Client: The target is the iron-only hydrogenase system regulator from Thermotogae.

Target sequence: MENFYSINIVVGKRSESYDKVNEILHNFSKYIKLRVGYPIEEEDSAVIFILFKGNNDILGSFTGKLGQIKYVKVKSMLIKKEG

Starting antibody Fv: VH: QVQLVQSGAEVKKPGSSVKVSCKASGGDIEVYIISWVRQAPGQGLEWMGWILPILGVTNYAQKFQGRVIITADESSNTAYMELNSLKSEDTAVYYCAKIWTYDPDSGSNSITGALDIWGQGTMVTVSS VL: DIVLTQTPLSLPVSLGDQASISCRSSQSFVDLDGNDLLHWYLQKPGQSPKLLIYKVSNRFSGVPDRFSGSGSGTDFTLKISRVEAEDLGVYFCSQSDPGLRVTFGAGTKLELK

The two are predicted to dock like this:
């Protein structure tokens, strides 16, 4: 069962962490339906919004990998069940 | 292949409203950002606003704030643009277009903001 | 408000000519990777606009390599190395901001002399 999720990624110390975030986003690209990034230049940070379609296992893998990155915080919310 | 098919031409009187439809095929409108753009005869393109249907979020150009209402209906896979209090200056072709949000083949991890798929356009004529 | 200024507004050419169209923006917008969010569209007579170039220099699918884009910051250029009959129409530059608000230039009509 696949669901839609909204996922917010807070990228702190963007100069150090953003490349690792990008690698993970690329590896999960088939599950990402929308990606919007907002820079916060004066804080060397960014917020990335993701519209994600997948099952709970894929979501857990995605958010877990992102959460392992230093200075990165991830929050997901179920929007809609497919079904 | 994603396609956007719009409703037919309309002739309206000043002071009335028009509602143009934009039906998606080959894709799910709920996950598209659908933008509306108009073009008066012999003139350039003018962005009106967009909707992301799954979140119900809209963003309107300042010029149209208070007169335009953009909606979507999941069950019919259709977006709508309603323009109220019509004036002769609103005579234009109205386009819906999909914002190209992610392209895994390009390797881009950022939204481009480009409009990759356009509807065929709907002529709205406001005659006094 | 963002203003995009295209020059020239009319560009008469002969087939086979090189064509160059300028777009100047009042404000720069970039994505998280530093790419300028400036795009080009071609509208042929009686048709909807079609995406030609995205993020300054990237050709959209099916766009011939005679089209090239360049520039950065606030100054951008679209070039056609050898104009063909199918290239005639109106070219629009467009800029999007991070909130996906869109601005269009006034257009440049590419037409035969």
């Amino acid at each position: 069962m696949e669901n839609f999720y909204s996922i917010n990624i807070v990228v702190g110390k963007r100069s150090e962490s953003y490349d690792k975030v990008n690698e993970i986003l690329h590896n999960f690209s088939k599950y990402i339906k929308l990606r919007v990034g907002y820079p916060i230049e004066e804080e060397d940070s960014a917020v990335i919004f993701i519209l994600f379609k997948g099952n709970n296992d894929i979501l857990g893998s995605f958010t877990g990998k992102l959460g392992q990155i230093k200075y990165v915080k991830v929050k997901s919310m179920l929007i809609k069940k497919e079904g | 292949q994603v396609q956007l098919v719009q409703s037919g031409a309309e002739v309206k009187k000043p002071g009335s409203s028009v509602k143009v439809s934009c039906k998606a095929s080959g894709g799910d409108i709920e996950v598209y950002i659908i933008s509306w753009v108009r073009q008066a005869p012999g003139q350039g393109l003018e962005w009106m606003g967009w909707i992301l249907p799954i979140l119900g979020v809209t963003n309107y150009a300042q010029k149209f704030q208070g007169r335009v209402i953009i909606t979507a209906d999941e069950s019919s896979n259709t977006a709508y643009m309603e323009l109220n209090s019509l004036k002769s200056e609103d005579t234009a072709v109205y386009y819906c277009a999909k914002i190209w949000t992610y392209d895994p083949d390009s390797g881009s991890n950022s939204i481009t903001g480009a409009l990759d798929i356009w509807g065929q356009g709907t002529m709205v004529t406001v005659s006094s | 408000d963002i203003v995009l200024t295209q020059t020239p507004l009319s560009l008469p050419v002969s087939l086979g000519d090189q064509a160059s169209i300028s777009c100047r923006s009042s404000q720069s917008f970039v994505d998280l990777d530093g790419n300028d969010l400036l795009h080009w569209y071609l509208q042929k007579p009686g048709q909807s606009p079609k995406l030609l170039i995205y993020k300054v220099s990237n050709r959209f699918s099916g766009v011939p390599d005679r089209f090239s884009g360049s520039g950065s910051g606030t100054d951008f250029t679209l070039k056609i190395s050898r104009v063909e009959a199918e290239d005639l129409g109106v070219y629009f530059c467009s800029q999007s901001d991070p909130g996906l608000r869109v601005t269009f230039g006034a257009g440049t009509k590419l037409e035969l002399k």

Consultant: All structures and binding outcomes here come from computational prediction, not measurement.

Client: What would you expect from H:L52→T in the first round?

Consultant: Weaker binding, likely. H: and L: mark the antibody's heavy and light chains, each numbered sequentially, and unprefixed residues are the target's. H:L52, in CDR-H2, rests against L34. With threonine, the antibody has no reliable placement, so a smaller, more polar side chain may serve this hydrophobic spot poorly.

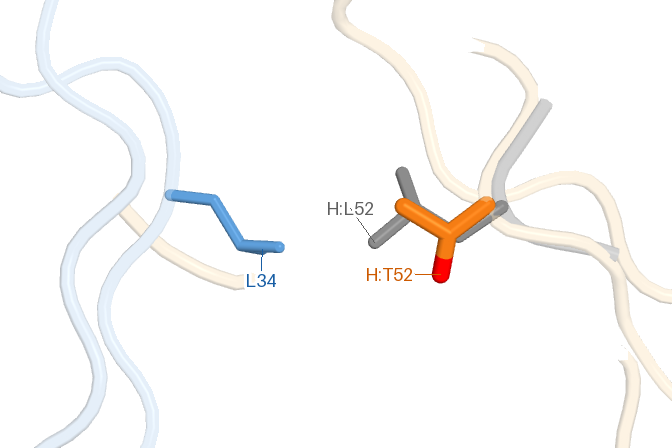
H:L52→T beside L34, with the old side chain gray, the new one orange and the target blue. Throughout, dashed lines are the polar contacts of just the one model drawn; only those that persist from model to model count as bonds in the text.

Client: Is the H:Y102→F variant a poorer binder than the best design so far?

Consultant: No, it is predicted to be equivalent. This CDR-H3 ring keeps its contact with S29 and adds I32, while H:I111 loses V36. The hydroxyl seems dispensable, and the starting design stays.

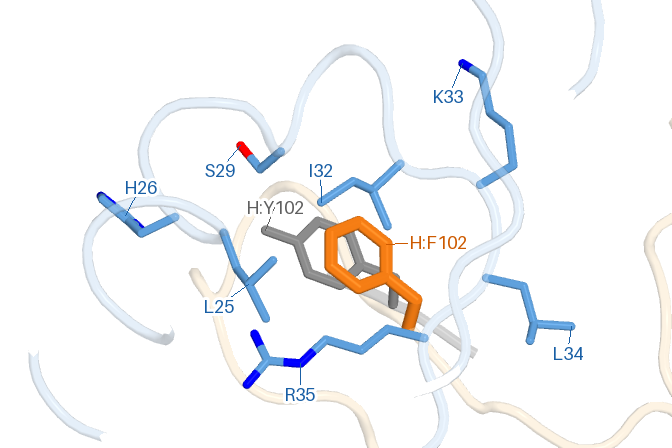
H:Y102→F near S29 and I32.

Client: Does H:T101→S strengthen or weaken binding?

Consultant: It is predicted to strengthen it, and we carry it forward. In CDR-H3, threonine hydrogen-bonds to the K33 backbone and leans on L34, whereas serine only grazes both. Those contacts don't explain the gain, though dropping a methyl group might let the loop settle more comfortably.

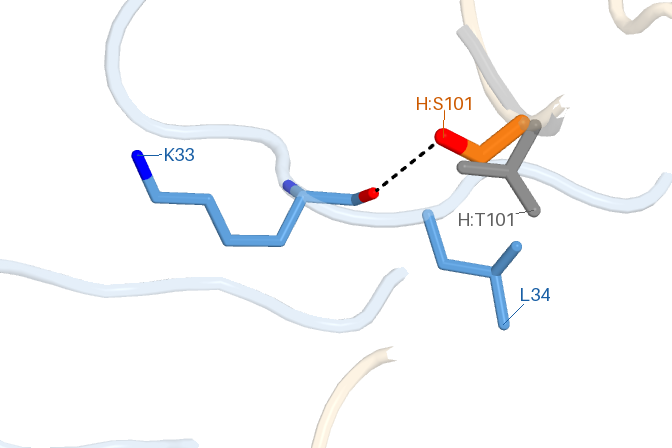
H:T101→S beside K33 and L34.

Client: What is your verdict on H:S108→D + H:I111→D?

Consultant: A predicted help, so both join H:S101. Neither CDR-H3 position has a stable contact just beforehand, and H:D108 still has none. H:D111, however, lies against R35 and V36 and hydrogen-bonds to the G37 backbone, while H:N109 gains a hydrogen bond to H26. Aspartate plausibly suits an exposed backbone near an arginine, but this round cannot divide the credit.

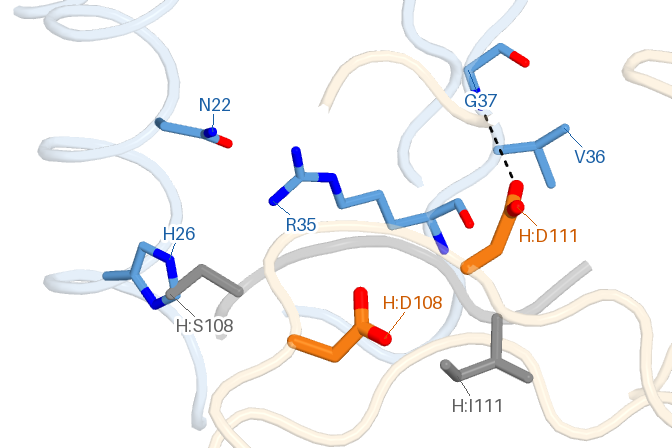
H:S108→D + H:I111→D, with H26, R35, V36 and G37.

Client: What should I expect from H:D28→E + H:L55→Y?

Consultant: Probably weaker binding. In CDR-H1, position 28 goes from no lasting contact to brushing F4. In CDR-H2, tyrosine keeps I79 but trades F49 for S6, to which it hydrogen-bonds. H:E30 gains a salt bridge to K80, but H:L52 loses F49 and H:N109 its bond to H26. Uncovering the hydrophobic F49 may be the cost, though either mutation could be responsible.

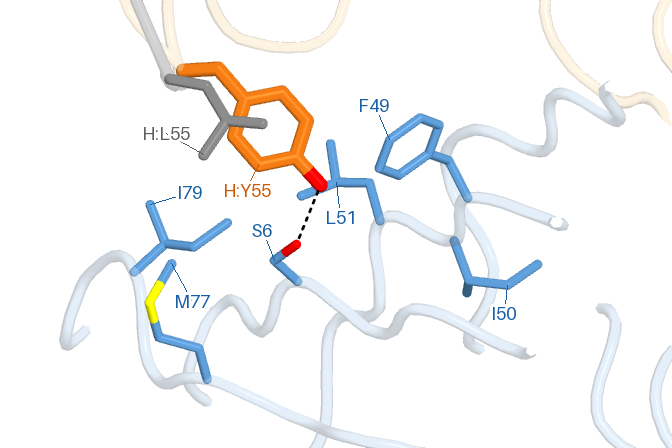
H:L55→Y near S6, F49 and I79.

Client: Does H:E30→L make a poorer binder?

Consultant: No, a comparable one in the predictions, and we don't keep it. This CDR-H1 glutamate has no steady partner in the best design so far. Leucine rests on K80, while H:N109 loses its bond to H26. A negative charge here appears optional.

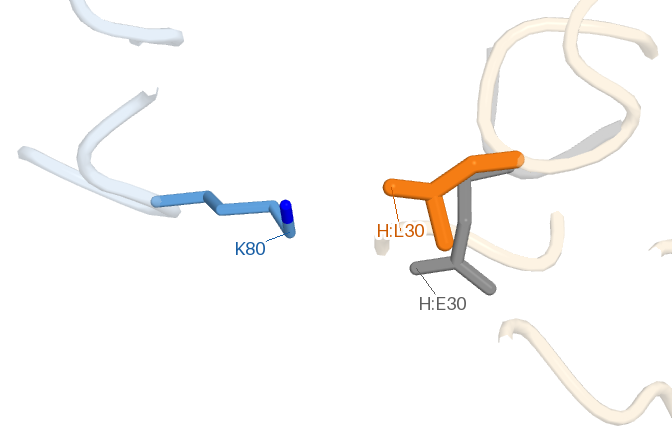
H:E30→L beside K80.

Client: Would H:Y102→D + L:D33→L strengthen or weaken binding?

Consultant: The pair is predicted to weaken it greatly. H:Y102 by now lies against S29, I32 and R35, and aspartate holds none of them. In CDR-L1, leucine still touches Y18 but cannot make the aspartate's hydrogen bonds to Y18 and N22. H:N109 also lets go of H26, and H:D111 of R35 and G37. Both the lost ring and the lost polar bonds could contribute.

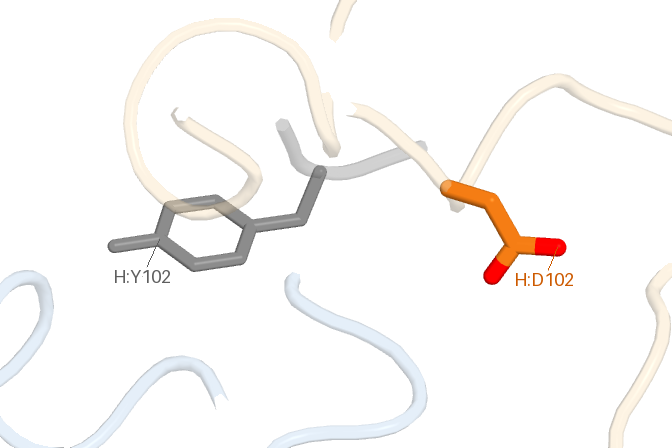
H:Y102→D, with the old binder laid onto the new pose and no target residue near enough to draw.

Client: Is H:D111→Y a help, a hindrance or neither?

Consultant: A predicted hindrance. Aspartate contacts R35, V36 and the G37 backbone, while tyrosine finds no stable partner. This single mutation suggests that a compact, acidic side chain fits here better than a bulky ring.

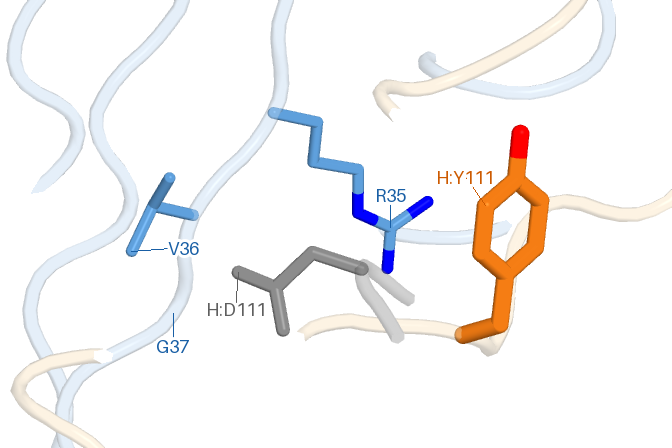
H:D111→Y near R35, V36 and G37.

Client: What would you expect from H:S101→T + H:D111→L?

Consultant: Much weaker binding, probably. Threonine touches L34, as serine now does. Leucine only skims R35, giving up V36 and G37, and H:P104 leaves S29. Leucine resembles aspartate in shape, so polarity may matter at 111, but this round also undoes the favorable serine.

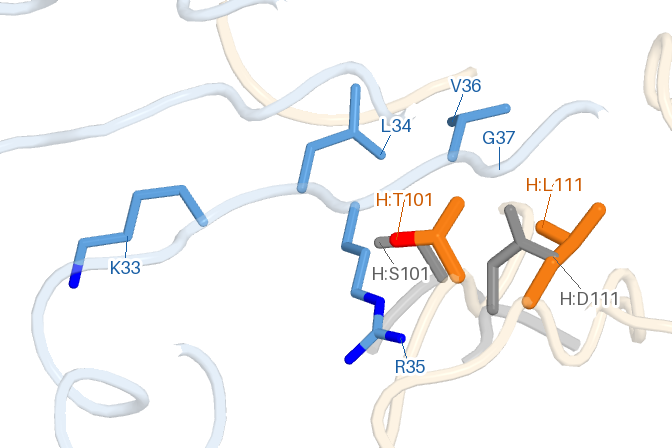
H:S101→T + H:D111→L along the target stretch from K33 to G37.

Client: Is L:G99→D poorer than the best design so far?

Consultant: No, predicted binding is about level, so glycine stays. Either residue at this CDR-L3 position only brushes Y38, which may explain the tolerance. The hydrogen bonds from H:N109 to H26 and from H:D111 to G37 both disappear, hinting that neither is essential.

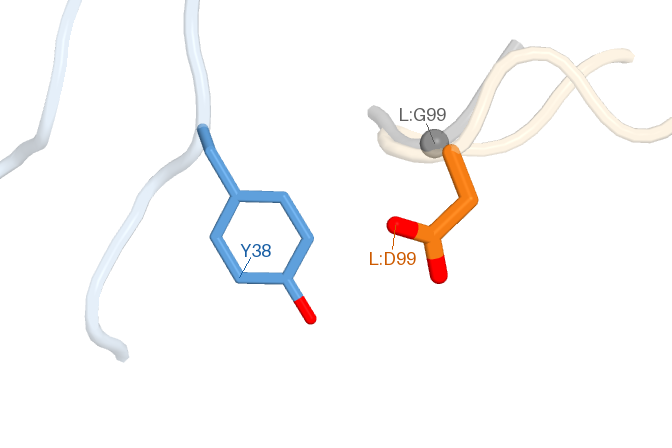
L:G99→D beside Y38.

Client: Which way does H:I54→R move binding?

Consultant: It is predicted to weaken it sharply. This CDR-H2 isoleucine nestles among F4, L51 and I79, and with arginine no dependable arrangement of the complex emerges. A long, positive side chain is presumably unwelcome on a hydrophobic patch next to K80.

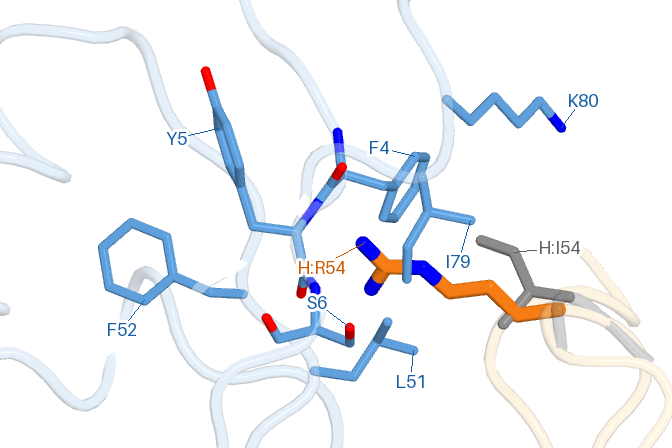
H:I54→R laid onto the earlier design's pose, near F4, L51, I79 and K80.

Client: Your verdict on H:I54→L + H:S101→L?

Consultant: A large hindrance, by prediction. H:L54 keeps F4, L51 and I79 and adds K80, H:L101 still meets L34, and H:E30 gains a salt bridge to K80. However, H:L52 loses F49, and H:D111 no longer rests on R35 and V36. Extra bulk at 101 may displace the loop, but the changed branching at 54 could also matter.

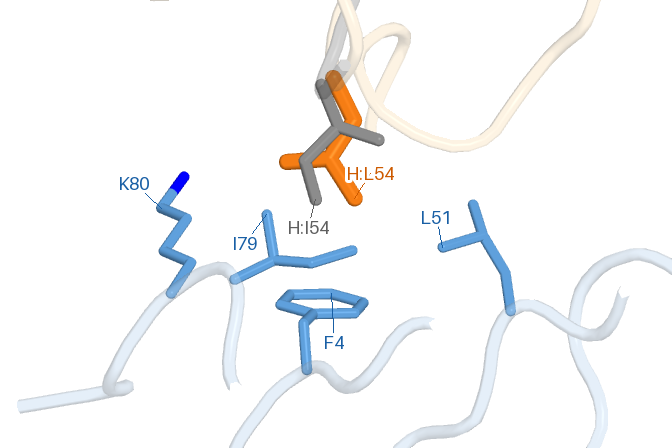
H:I54→L among F4, L51, I79 and K80.

Client: What do you expect of H:L52→F?

Consultant: Likely weaker binding. Phenylalanine keeps leucine's contacts with L34 and F49 and also reaches L51. Meanwhile, H:D111 shifts its hydrogen bonding from the G37 backbone to that of R35 and V36, and H:N109 loses its bond to H26. The ring may nudge the interface out of place. Since threonine also fares worse, both size and hydrophobicity seem to count.

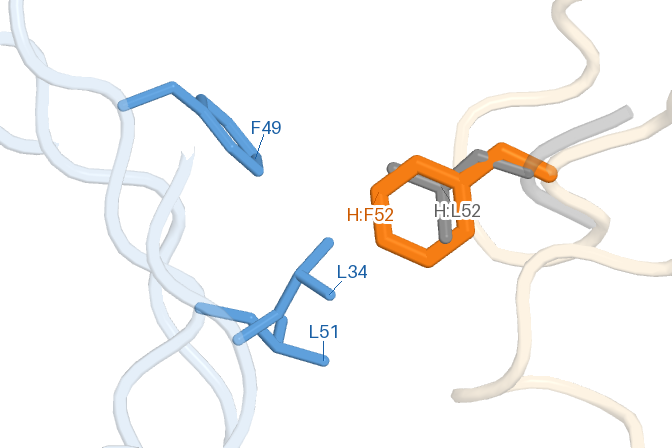
H:L52→F against L34, F49 and L51.

Client: Does H:S101→K + H:N109→L give a poorer binder?

Consultant: Yes, in the predictions. Lysine leaves L34 and only grazes K33, another positive residue. Leucine at 109 still touches H26 and keeps the backbone hydrogen bond to R35, but cannot hydrogen-bond to H26. Other variants lose that bond at no apparent cost, so I suspect the lysine, although it is never tried alone.

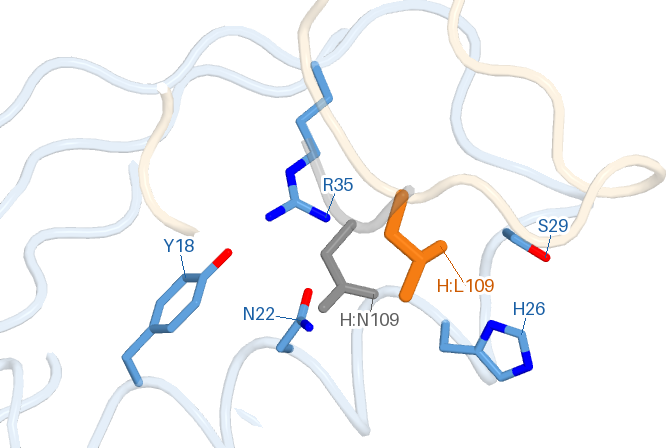
H:N109→L near H26 and R35.

Client: Does H:Y102→M strengthen or weaken binding?

Consultant: It is predicted to weaken it. Methionine holds none of tyrosine's contacts with S29, I32 and R35. H:D111 also loses R35 and H:N109 its bond to H26, although H:E30 pairs with K80. Given that phenylalanine is tolerated earlier, this site probably prefers a flat aromatic ring to a flexible chain.

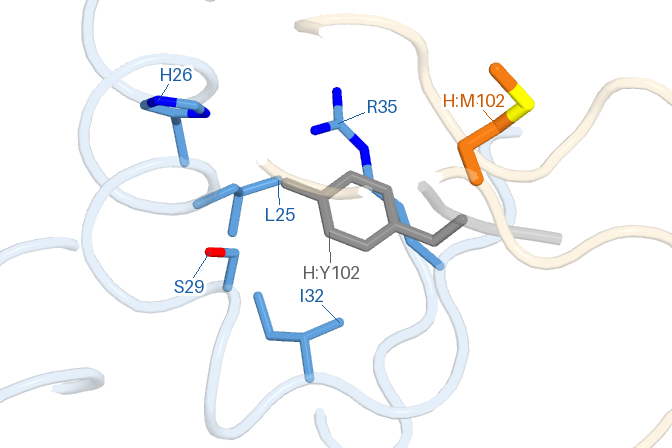
H:Y102→M near S29, I32 and R35.

Client: Would you call H:A114→Y a help, a hindrance or neither?

Consultant: A predicted help, and it is kept. Neither alanine nor tyrosine at this CDR-H3 position has a lasting target contact, and H:D111 loses its bond to G37. The contacts don't account for the gain, though tyrosine might brace the loop from within the antibody.

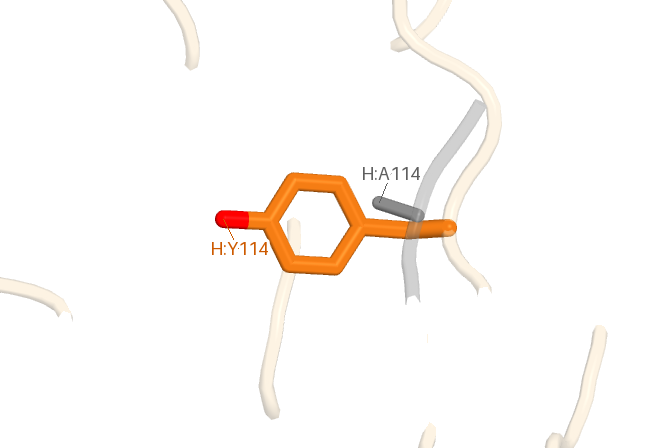
H:A114→Y, with no target residue close enough to show.

Client: Which design is best overall?

Consultant: The one carrying H:T101→S + H:S108→D + H:I111→D + H:A114→Y, all in CDR-H3. It is predicted to bind far better than the start, with moderate confidence in its interface.

Its sequence is: VH: QVQLVQSGAEVKKPGSSVKVSCKASGGDIEVYIISWVRQAPGQGLEWMGWILPILGVTNYAQKFQGRVIITADESSNTAYMELNSLKSEDTAVYYCAKIWSYDPDSGDNSDTGYLDIWGQGTMVTVSS VL: DIVLTQTPLSLPVSLGDQASISCRSSQSFVDLDGNDLLHWYLQKPGQSPKLLIYKVSNRFSGVPDRFSGSGSGTDFTLKISRVEAEDLGVYFCSQSDPGLRVTFGAGTKLELK

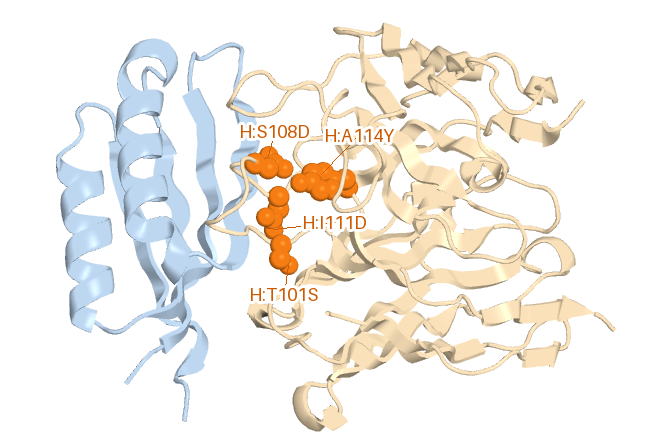
The whole final complex, with the target pale blue, the binder pale orange and the changed side chains as orange spheres.

Client: So what does this target want from a binder?

Consultant: The predictions favor medium-sized aliphatic residues over the hydrophobic strands: H:L52 on L34 and F49, H:I54 on F4, L51 and I79, and H:L55 on F49 and I79. In CDR-H3 they favor a small serine at 101, an aromatic ring at 102 against S29, I32 and R35, aspartate at 111 by R35 and V36, and tyrosine at 114, apparently acting indirectly. H:N109 holds R35 through a backbone hydrogen bond.

On the light chain, L:D33 hydrogen-bonds to Y18 and is never changed alone. L:L32 covers Y18, P39 and I48, and L:P98 sits on Y38, but neither is varied. H:E30 and L:G99 each tolerate the substitution tried.

The predictions argue against arginine at H:I54, threonine or phenylalanine at H:L52, removing the ring at H:Y102 and putting one at H:D111. Less certainly, since these come only in pairs, avoid long side chains at H:S101 and tyrosine at H:L55.